# Side-chain changes in a minibinder modelled against a Sphingomonas type VI secretion system protein

The starting design is a 64-residue helical minibinder that rests against a mainly β-strand surface of its target, a type VI secretion system protein from Sphingomonas sp. R-74633. Every structure and outcome here is a computer prediction, and none has been measured in the laboratory.

Target sequence, possibly one domain of the protein: MSRLGRGVAALSLLLLASLPLAGCKTPKILCFKSSGLGTLAFNSTDASNGGRAVTIDLVFITEKPVFQAISKMKARDYFTNHEQLERDFPKGYRFTQWQVQPGQYLEATAAHAPCNLIGAYIFVNYRGEGEFRQRLGKEKRGTLVLGEKDFKWIPEKG

Starting design: QKEFFKKLIEKIKKMSDEEFAKWQKEFLKKQFDNGPWDPGNEYLPEFFRVANKRLKRIQKKKKQ

Predicted starting complex, target first:
């Protein structure tokens, strides 16, 4: 059982504990080397992407050939090729995707990173020229600020 | 540079939600390219933590 939940009602928490992780998946339960990212906020300015929505992928990579390929890609290359990458390496990476409108504020709980994570990226599908790729480290939270032609990544370590 | 965001945190705490929503849009418009977005500045993520909490609250109120 992950610790992403909130403990507010004591009696409800006690009932949750009555089945003390009788879940049988010890290796997955003991995974300690994920990216750490739990919360991802999107703050989209009114001018974001020239007034157009953007697609944003949070990408978790678990196989070295996929990491080597993706780490060299601009966002455009990633969004053009990611279906083929998934076919070529069906267990080598996974992603979560959002559509963010100009002026929108959105906060999401990031999916659990896989235990065997070797790299994580955010890709933002801007229309213009640029890399639009952000390597993630150990941050627990972060804000993606979406401007007209580029984004800023504001990580939070604690 | 550290004082910049530290002072902004104090400033936005005094704003009403309506004032903050309008101010935040103009702030980002003016500061995006030329602002002090130093990744080592500990007040930068704190500013966004405070701002995001306000934006989330404002968004919830508008859905009512």
């Amino acid at each position: 059982m992950s610790r992403l939940g909130r403990g507010v009602a004591a009696l409800s928490l006690l009932l949750l504990a009555s089945l003390p992780l009788a879940g049988c998946k010890t290796p997955k339960i003991l995974c300690f080397k994920s990216s750490g990212l739990g919360t991802l906020a999107f703050n989209s300015t009114d001018a974001s992407n020239g007034g157009r929505a953007v697609t944003i992928d949070l990408v978790f990579i678990t196989e070295k050939p996929v990491f080597q390929a993706i780490s060299k890609m601009k966002a455009r290359d990633y969004f053009t090729n990611h279906e083929q990458l998934e076919r070529d390496f069906p267990k080598g990476y996974r992603f979560t995707q959002w559509q963010v409108q100009p002026g929108q504020y959105l906060e999401a709980t990031a999916a659990h990173a896989p235990c065997n994570l070797i790299g994580a990226y955010i890709f933002v599908n801007y229309r213009g020229e640029g890399e639009f790729r952000q390597r993630l480290g150990k941050e627990k939270r972060g804000t993606l600020v979406l401007g007209e032609k580029d984004f800023k990544w504001i990580p939070e370590k604690g | 540079q550290k004082e910049f965001f530290k002072k902004l945190i104090e400033k936005i705490k005094k704003m009403s939600d309506e004032e903050f929503a309008k101010w935040q849009k103009e702030f980002l418009k003016k500061q995006f390219d030329n602002g002090p977005w130093d990744p080592g500045n500990e007040y930068l993520p704190e500013f966004f933590r405070v701002a995001n909490k306000r934006l989330k609250r404002i968004q919830k109120k508008k859905k009512q």

From the binder's second helix, Q24 hydrogen bonds to target N43, K25 forms a salt bridge with D46, L28 lies against T45 and V145, and F32 covers V145, G147 and D150 to K152. The loop residue W37 touches target K152 and I154.

Along the third helix, L44 and F48 meet target I154, F48 also reaches V145, and P45 rests on E156. Binder R49 pairs with E156 but lies near the like-charged target R141. Binder N52 hydrogen bonds to target T143 and, with L55 and Q59, gathers around target Y105.

Each step is compared with the reference, the best design up to that point.

## Step 1. Position 24

Changing Q to Y at position 24 is predicted to stabilize the complex, and the variant becomes the reference. Glutamine offers target N43 a hydrogen bond, whereas tyrosine both bonds to it and packs against it. Binder N52 also gains a bond to N43, while L28 leaves target V145. The ring may help by covering a polar target residue that still has hydrogen-bonding partners.

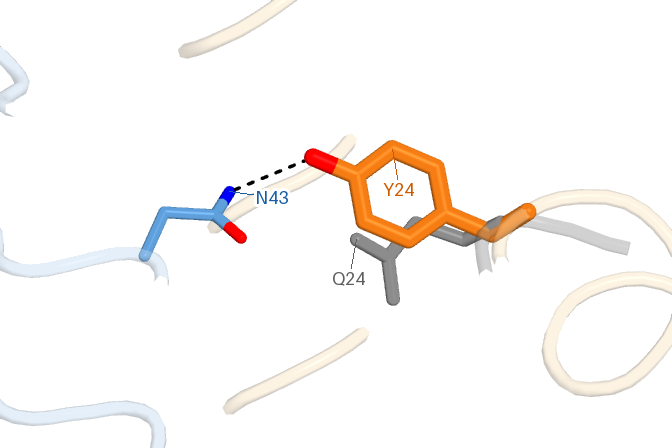
Q to Y at position 24 beside target N43, with the old side chain gray, the new one orange and target residues blue. Throughout, dashed lines are the polar contacts of just the one model drawn; the discussion ignores those that don't recur across predictions.

## Step 2. Positions 24 and 42

With Y to M at position 24 and E to P at position 42, the design scores level with the reference, which is retained. Methionine only grazes target N43, and position 42 has no lasting target contact in either form. The contacts do not explain why losing tyrosine's interactions costs nothing, but the bond from position 24 seems dispensable in this pairing.

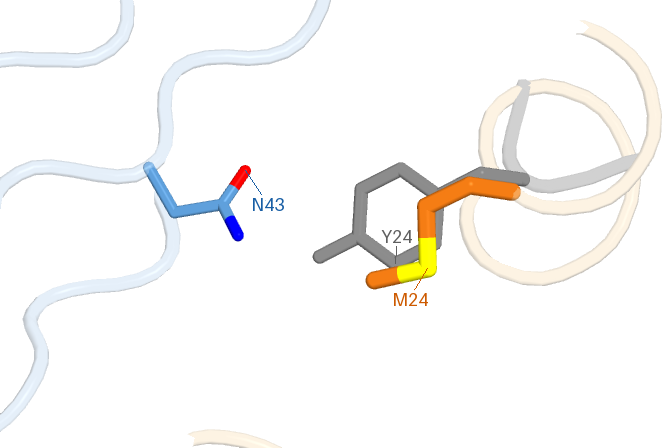
Y to M at position 24, shown with target N43.

## Step 3. Position 24

The change of Y to E at position 24 underperforms in silico and is discarded. Glutamate keeps a hydrogen bond to target N43 but does not pack against it. Binder N52 loses its own bond to N43, and L28 returns to target V145, much as in the starting design. Since both glutamine and glutamate trail tyrosine, a larger nonpolar surface may matter more here than the hydrogen bond.

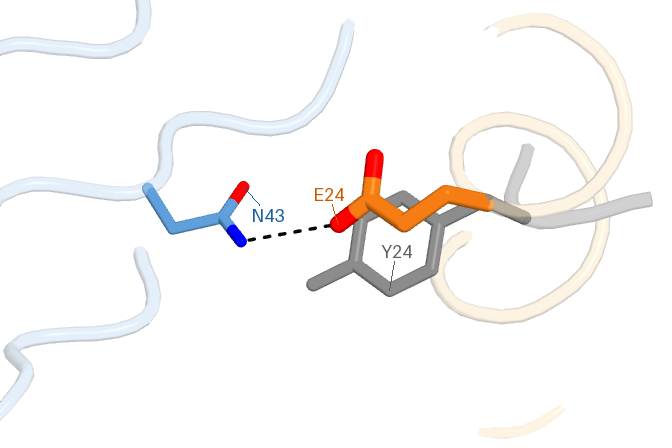
Y to E at position 24, next to target N43.

## Step 4. Position 55

A variant with L to M at position 55 comes out ahead in the prediction and is the new reference. Both side chains lie against target Y105, so the differences appear nearby. Binder N52 gains a backbone hydrogen bond with Y105, F48 reaches target T143, and K56 moves from Y105 to E107, although L28 loses target T45. Unbranched, flexible methionine plausibly lets the third helix settle more closely against the strands.

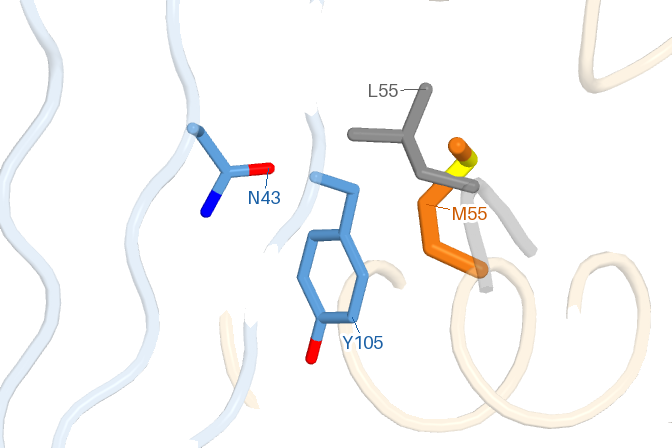
L to M at position 55, with target N43 and Y105.

## Step 5. Position 40

Changing G to E at position 40 leaves the prediction about the same and is not adopted. Neither residue at this loop position holds a steady contact with the target, so the added carboxylate has no evident partner.

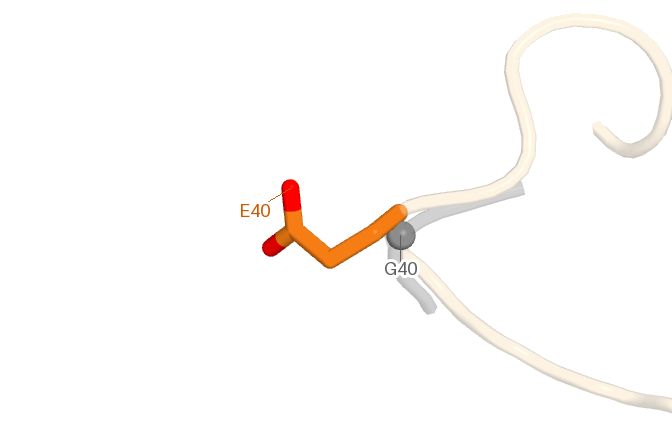
G to E at position 40, with no target residue near enough to draw.

## Step 6. Positions 49 and 52

Together, R to H at position 49 and N to V at position 52 score far below the reference and are set aside. Histidine gives up the salt bridge with target E156, instead touching and hydrogen bonding to R141. Valine packs against target A41 and E107, but asparagine's bonds to N43, T143 and Y105 are gone. Either loss could be responsible, and removing the like-charge pairing with R141 does not rescue the design.

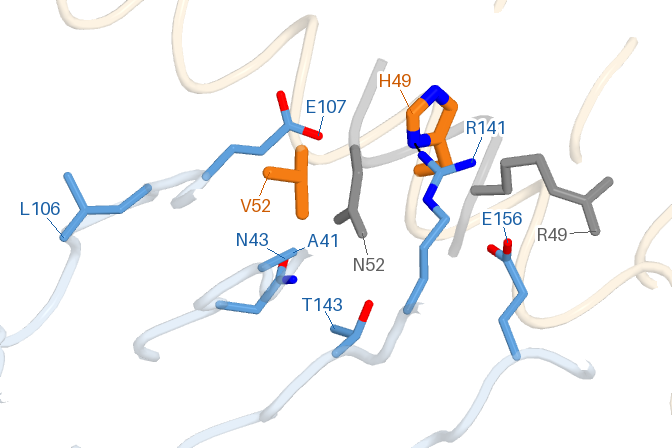
R to H at position 49 and N to V at position 52, among target residues including N43, R141, T143 and E156.

## Step 7. Position 48

With F to V at position 48, the design performs about as well in silico, and the reference stands. Valine reaches the same target residues as phenylalanine: T143, V145 and I154. Elsewhere, the second helix gains packing on target T45, while binder P45 loses E156 and N52 loses its backbone bond with Y105. This patch apparently accepts a small hydrophobic side chain in place of a ring.

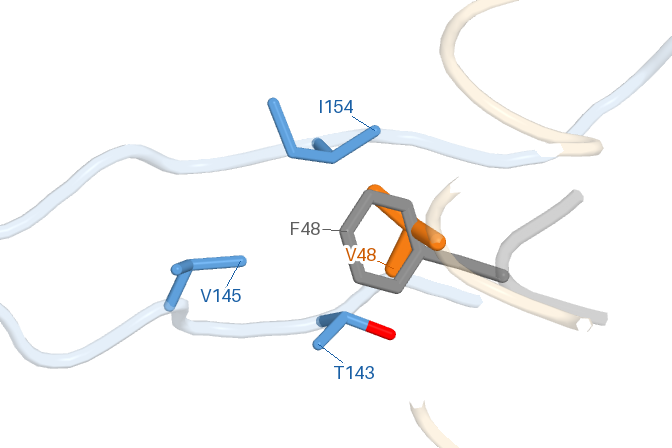
F to V at position 48, against target T143, V145 and I154.

## Step 8. Positions 24 and 55

The combination of Y to W at position 24 and M to F at position 55 is predicted to destabilize the complex strongly and is dropped. Tryptophan touches target N43 without a hydrogen bond, and phenylalanine still meets target Y105. However, binder N52 and Q59 both lose their backbone-mediated bonds with Y105. The bulkier rings may hold the helices away from the strands, though their separate effects are unknown.

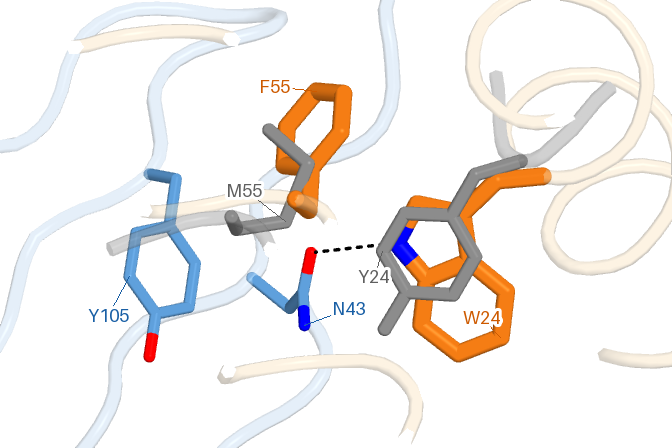
Y to W at position 24 and M to F at position 55, with target N43 and Y105.

## Step 9. Positions 32 and 52

Changing F to Y at position 32 and N to V at position 52 puts the design far behind in the prediction, so neither is kept. Tyrosine stays on target V145, G147 and K152, and trades packing on D150 and F151 for hydrogen bonds to their backbone. Valine merely touches target N43, with none of asparagine's bonds. Its presence here and in step 6 casts suspicion on position 52, but neither step isolates it.

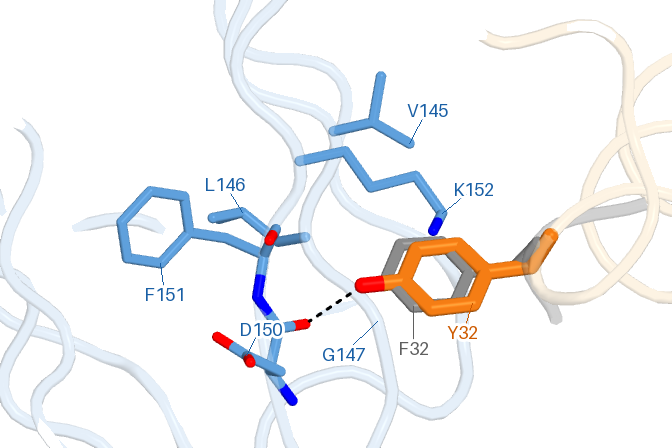
F to Y at position 32, with target V145 to G147 and D150 to K152.

## Step 10. Position 62

The change of K to R at position 62 scores on a par with the reference and is not taken forward. It preserves the positive charge near the end of the third helix, where neither side chain engages the target consistently.

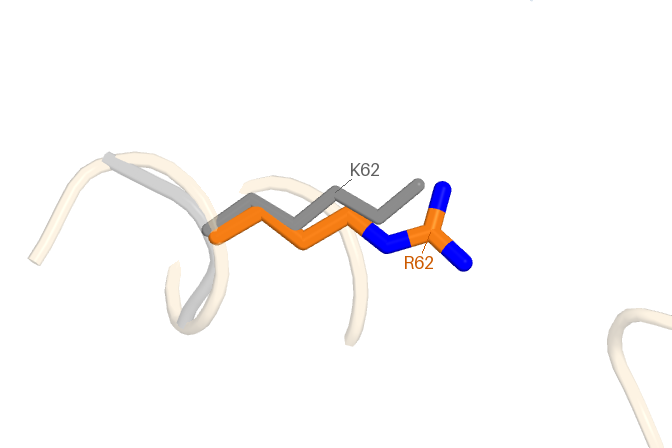
K to R at position 62, with no target residue within drawing range.

## Step 11. Position 59

With Q to L at position 59, the design underperforms by a wide margin in silico, and the reference is unchanged. Leucine packs against target Y105 but cannot replace glutamine's hydrogen bond to that residue's backbone. The second helix also shifts its contacts, bringing binder E26 near the like-charged target D46. The glutamine bond probably helps fix the binder's position, which nonpolar contact alone does less precisely.

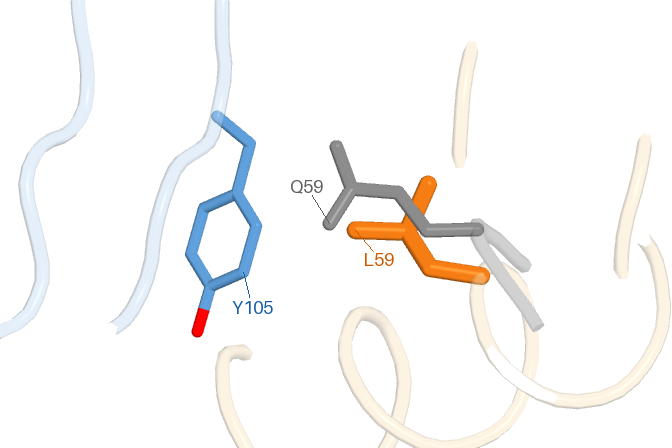
Q to L at position 59, beside target Y105.

## Step 12. Positions 44 and 49

A variant carrying L to A at position 44 and R to Q at position 49 scores far below the reference and is rejected. The prediction gives it no reliable placement on the target, so its contacts cannot be read. In the reference, leucine covers target I154 and arginine pairs with E156. Shortening one and neutralizing the other presumably weakens the hold on this strand, in unknown shares.

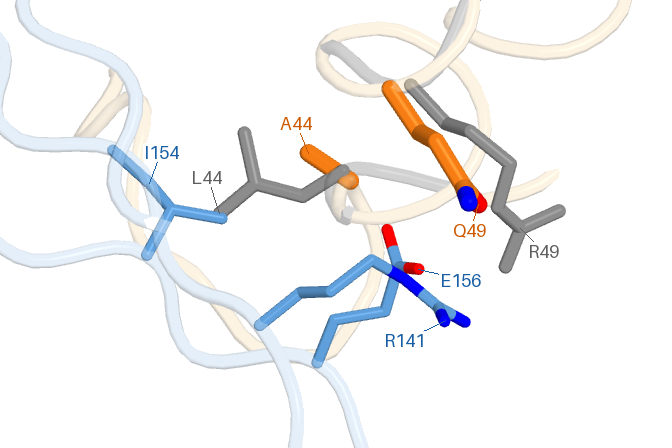
L to A at position 44 and R to Q at position 49, laid onto the reference pose with target R141, I154 and E156.

## Step 13. Position 32

Changing F to E at position 32 is predicted to destabilize the complex and is not retained. Glutamate keeps contact with target G147 and turns to E148, bonding to its backbone. It abandons V145, D150, F151 and K152, including the backbone bond to K152. A carboxylate is probably a poor substitute for a broad ring on this partly nonpolar surface bordered by acidic residues.

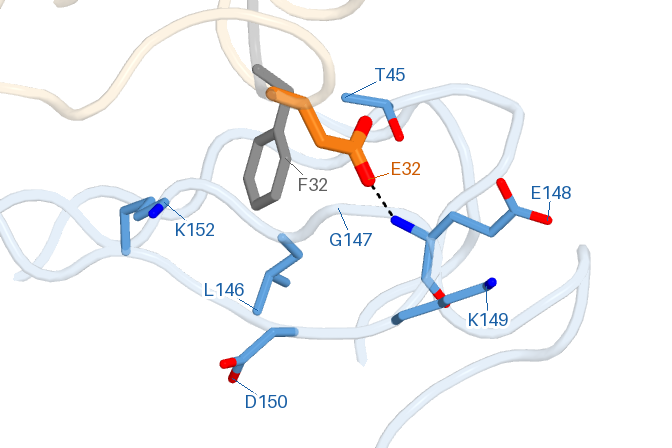
F to E at position 32, with target T45, L146 to D150 and K152.

## Step 14. Positions 8 and 40

The pairing of L to A at position 8 and G to E at position 40 outperforms the reference in silico and replaces it. Neither position has a steady target contact before or after. Binder R49 stops packing against target E156 but keeps the salt bridge. Because the change at position 40 was neutral alone in step 5, the gain points to A8 in the first helix, by itself or together with E40. The contacts offer no explanation.

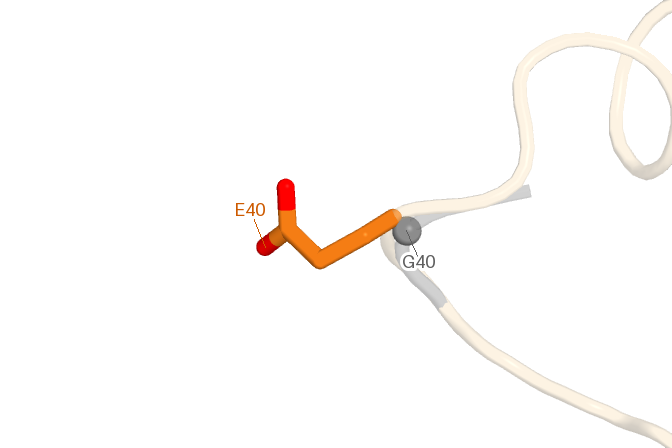
G to E at position 40, where no target residue is close enough to appear.

## Step 15. Positions 45 and 52

With P to V at position 45 and N to L at position 52, the design comes out behind in the prediction and is passed over. Valine rests on target E156 as proline does. Leucine packs against target A41, Y105 and L106 but forfeits asparagine's hydrogen bonds. Binder Y24 also loses its packing on N43, and L44 leaves I154. The lost polar network is a likely cause, although the two changes act together here.

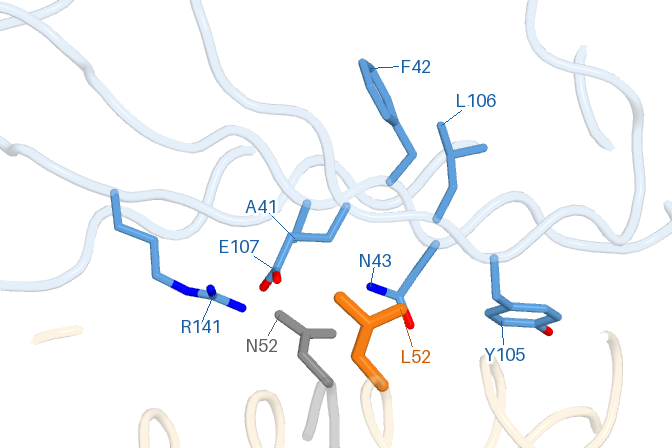
N to L at position 52, among target A41 to N43, Y105 to E107 and R141.

## Step 16. Positions 48 and 49

Changing F to L at position 48 and R to K at position 49 scores below the reference, which stays in place. Leucine retains target T143 and I154 but misses V145, which valine reached in step 7. Lysine touches target E156 without forming the salt bridge, despite its positive charge. Side-chain shape may therefore matter at either position, and this pair cannot distinguish them.

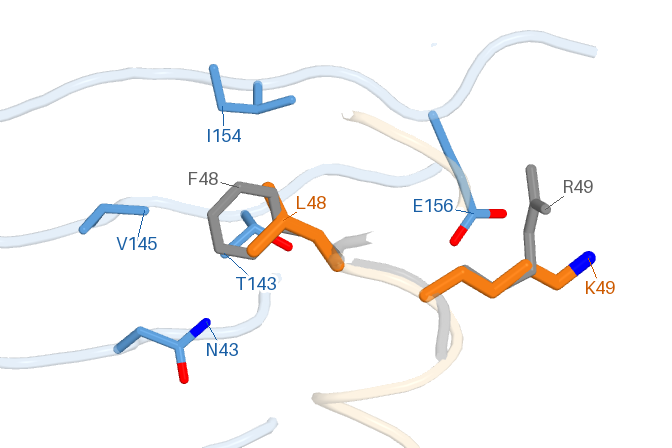
F to L at position 48 and R to K at position 49, with target N43, T143, V145, I154 and E156.

## Step 17. Position 52

On its own, N to L at position 52 falls far behind in the prediction and is discarded. Leucine again lies against target A41, Y105 and L106, and the bonds with N43, T143 and Y105 disappear. With the change isolated, the likely lesson is that this site needs a small polar side chain that can both donate and accept hydrogen bonds. The milder loss in step 15 suggests that V45 partly compensates, though the contacts do not show how.

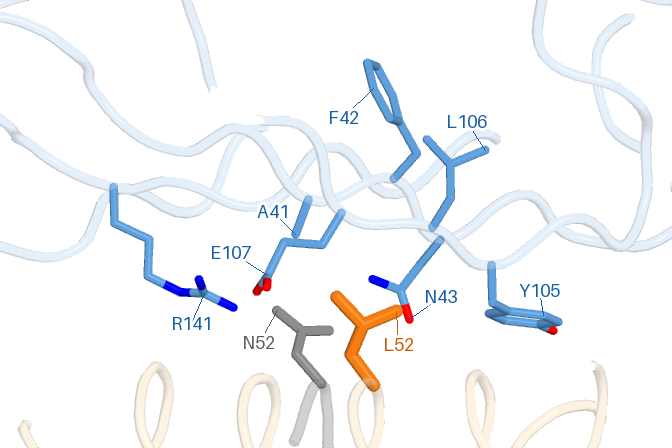
N to L at position 52, shown with target A41 to N43, Y105 to E107 and R141.

## The final design

The best design overall is that of step 14, which scores far above the start and has a confidently predicted interface. It carries L to A at position 8, Q to Y at position 24, G to E at position 40 and L to M at position 55.

Final sequence: QKEFFKKAIEKIKKMSDEEFAKWYKEFLKKQFDNGPWDPENEYLPEFFRVANKRMKRIQKKKKQ

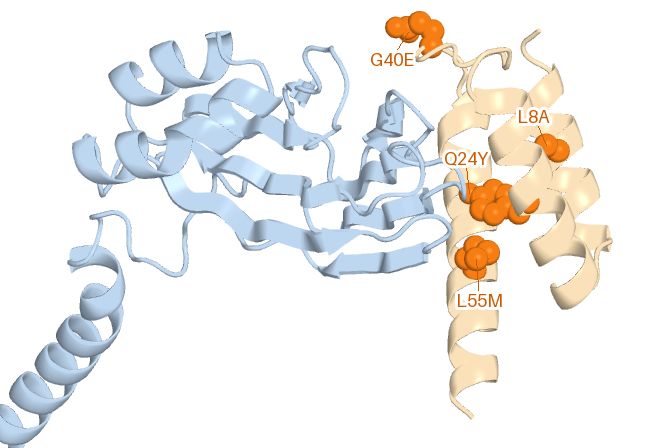
The final complex, with the target pale blue, the binder pale orange and the side chains that differ from the start as orange spheres.

## What the target wants from a binder

The predictions favor precise polar contacts along the third helix: asparagine at position 52, bridging target N43, T143 and Y105, and glutamine at position 59, bonding to the Y105 backbone. Between them, flexible methionine is preferred to leucine at position 55. Arginine at position 49 pairs with target E156, and every variant replacing it scores lower, though each carries a second change. Binder K56 adds a modelled salt bridge with target E107.

The predictions also favor nonpolar cover around these bonds. Tyrosine at position 24 suits target N43, with methionine tolerated in one pairing. Phenylalanine at position 32 spans the patch from target V145 to K152, and either phenylalanine or valine at position 48 covers T143, V145 and I154. Binder W37, L44 and P45 complete the contact along target K152, I154 and E156.

The changes the predictions most clearly disfavor are leucine at position 52 or 59 and glutamate at position 24 or 32. Enlarging positions 24 and 55 together also fares poorly, as does shortening position 44 while neutralizing position 49.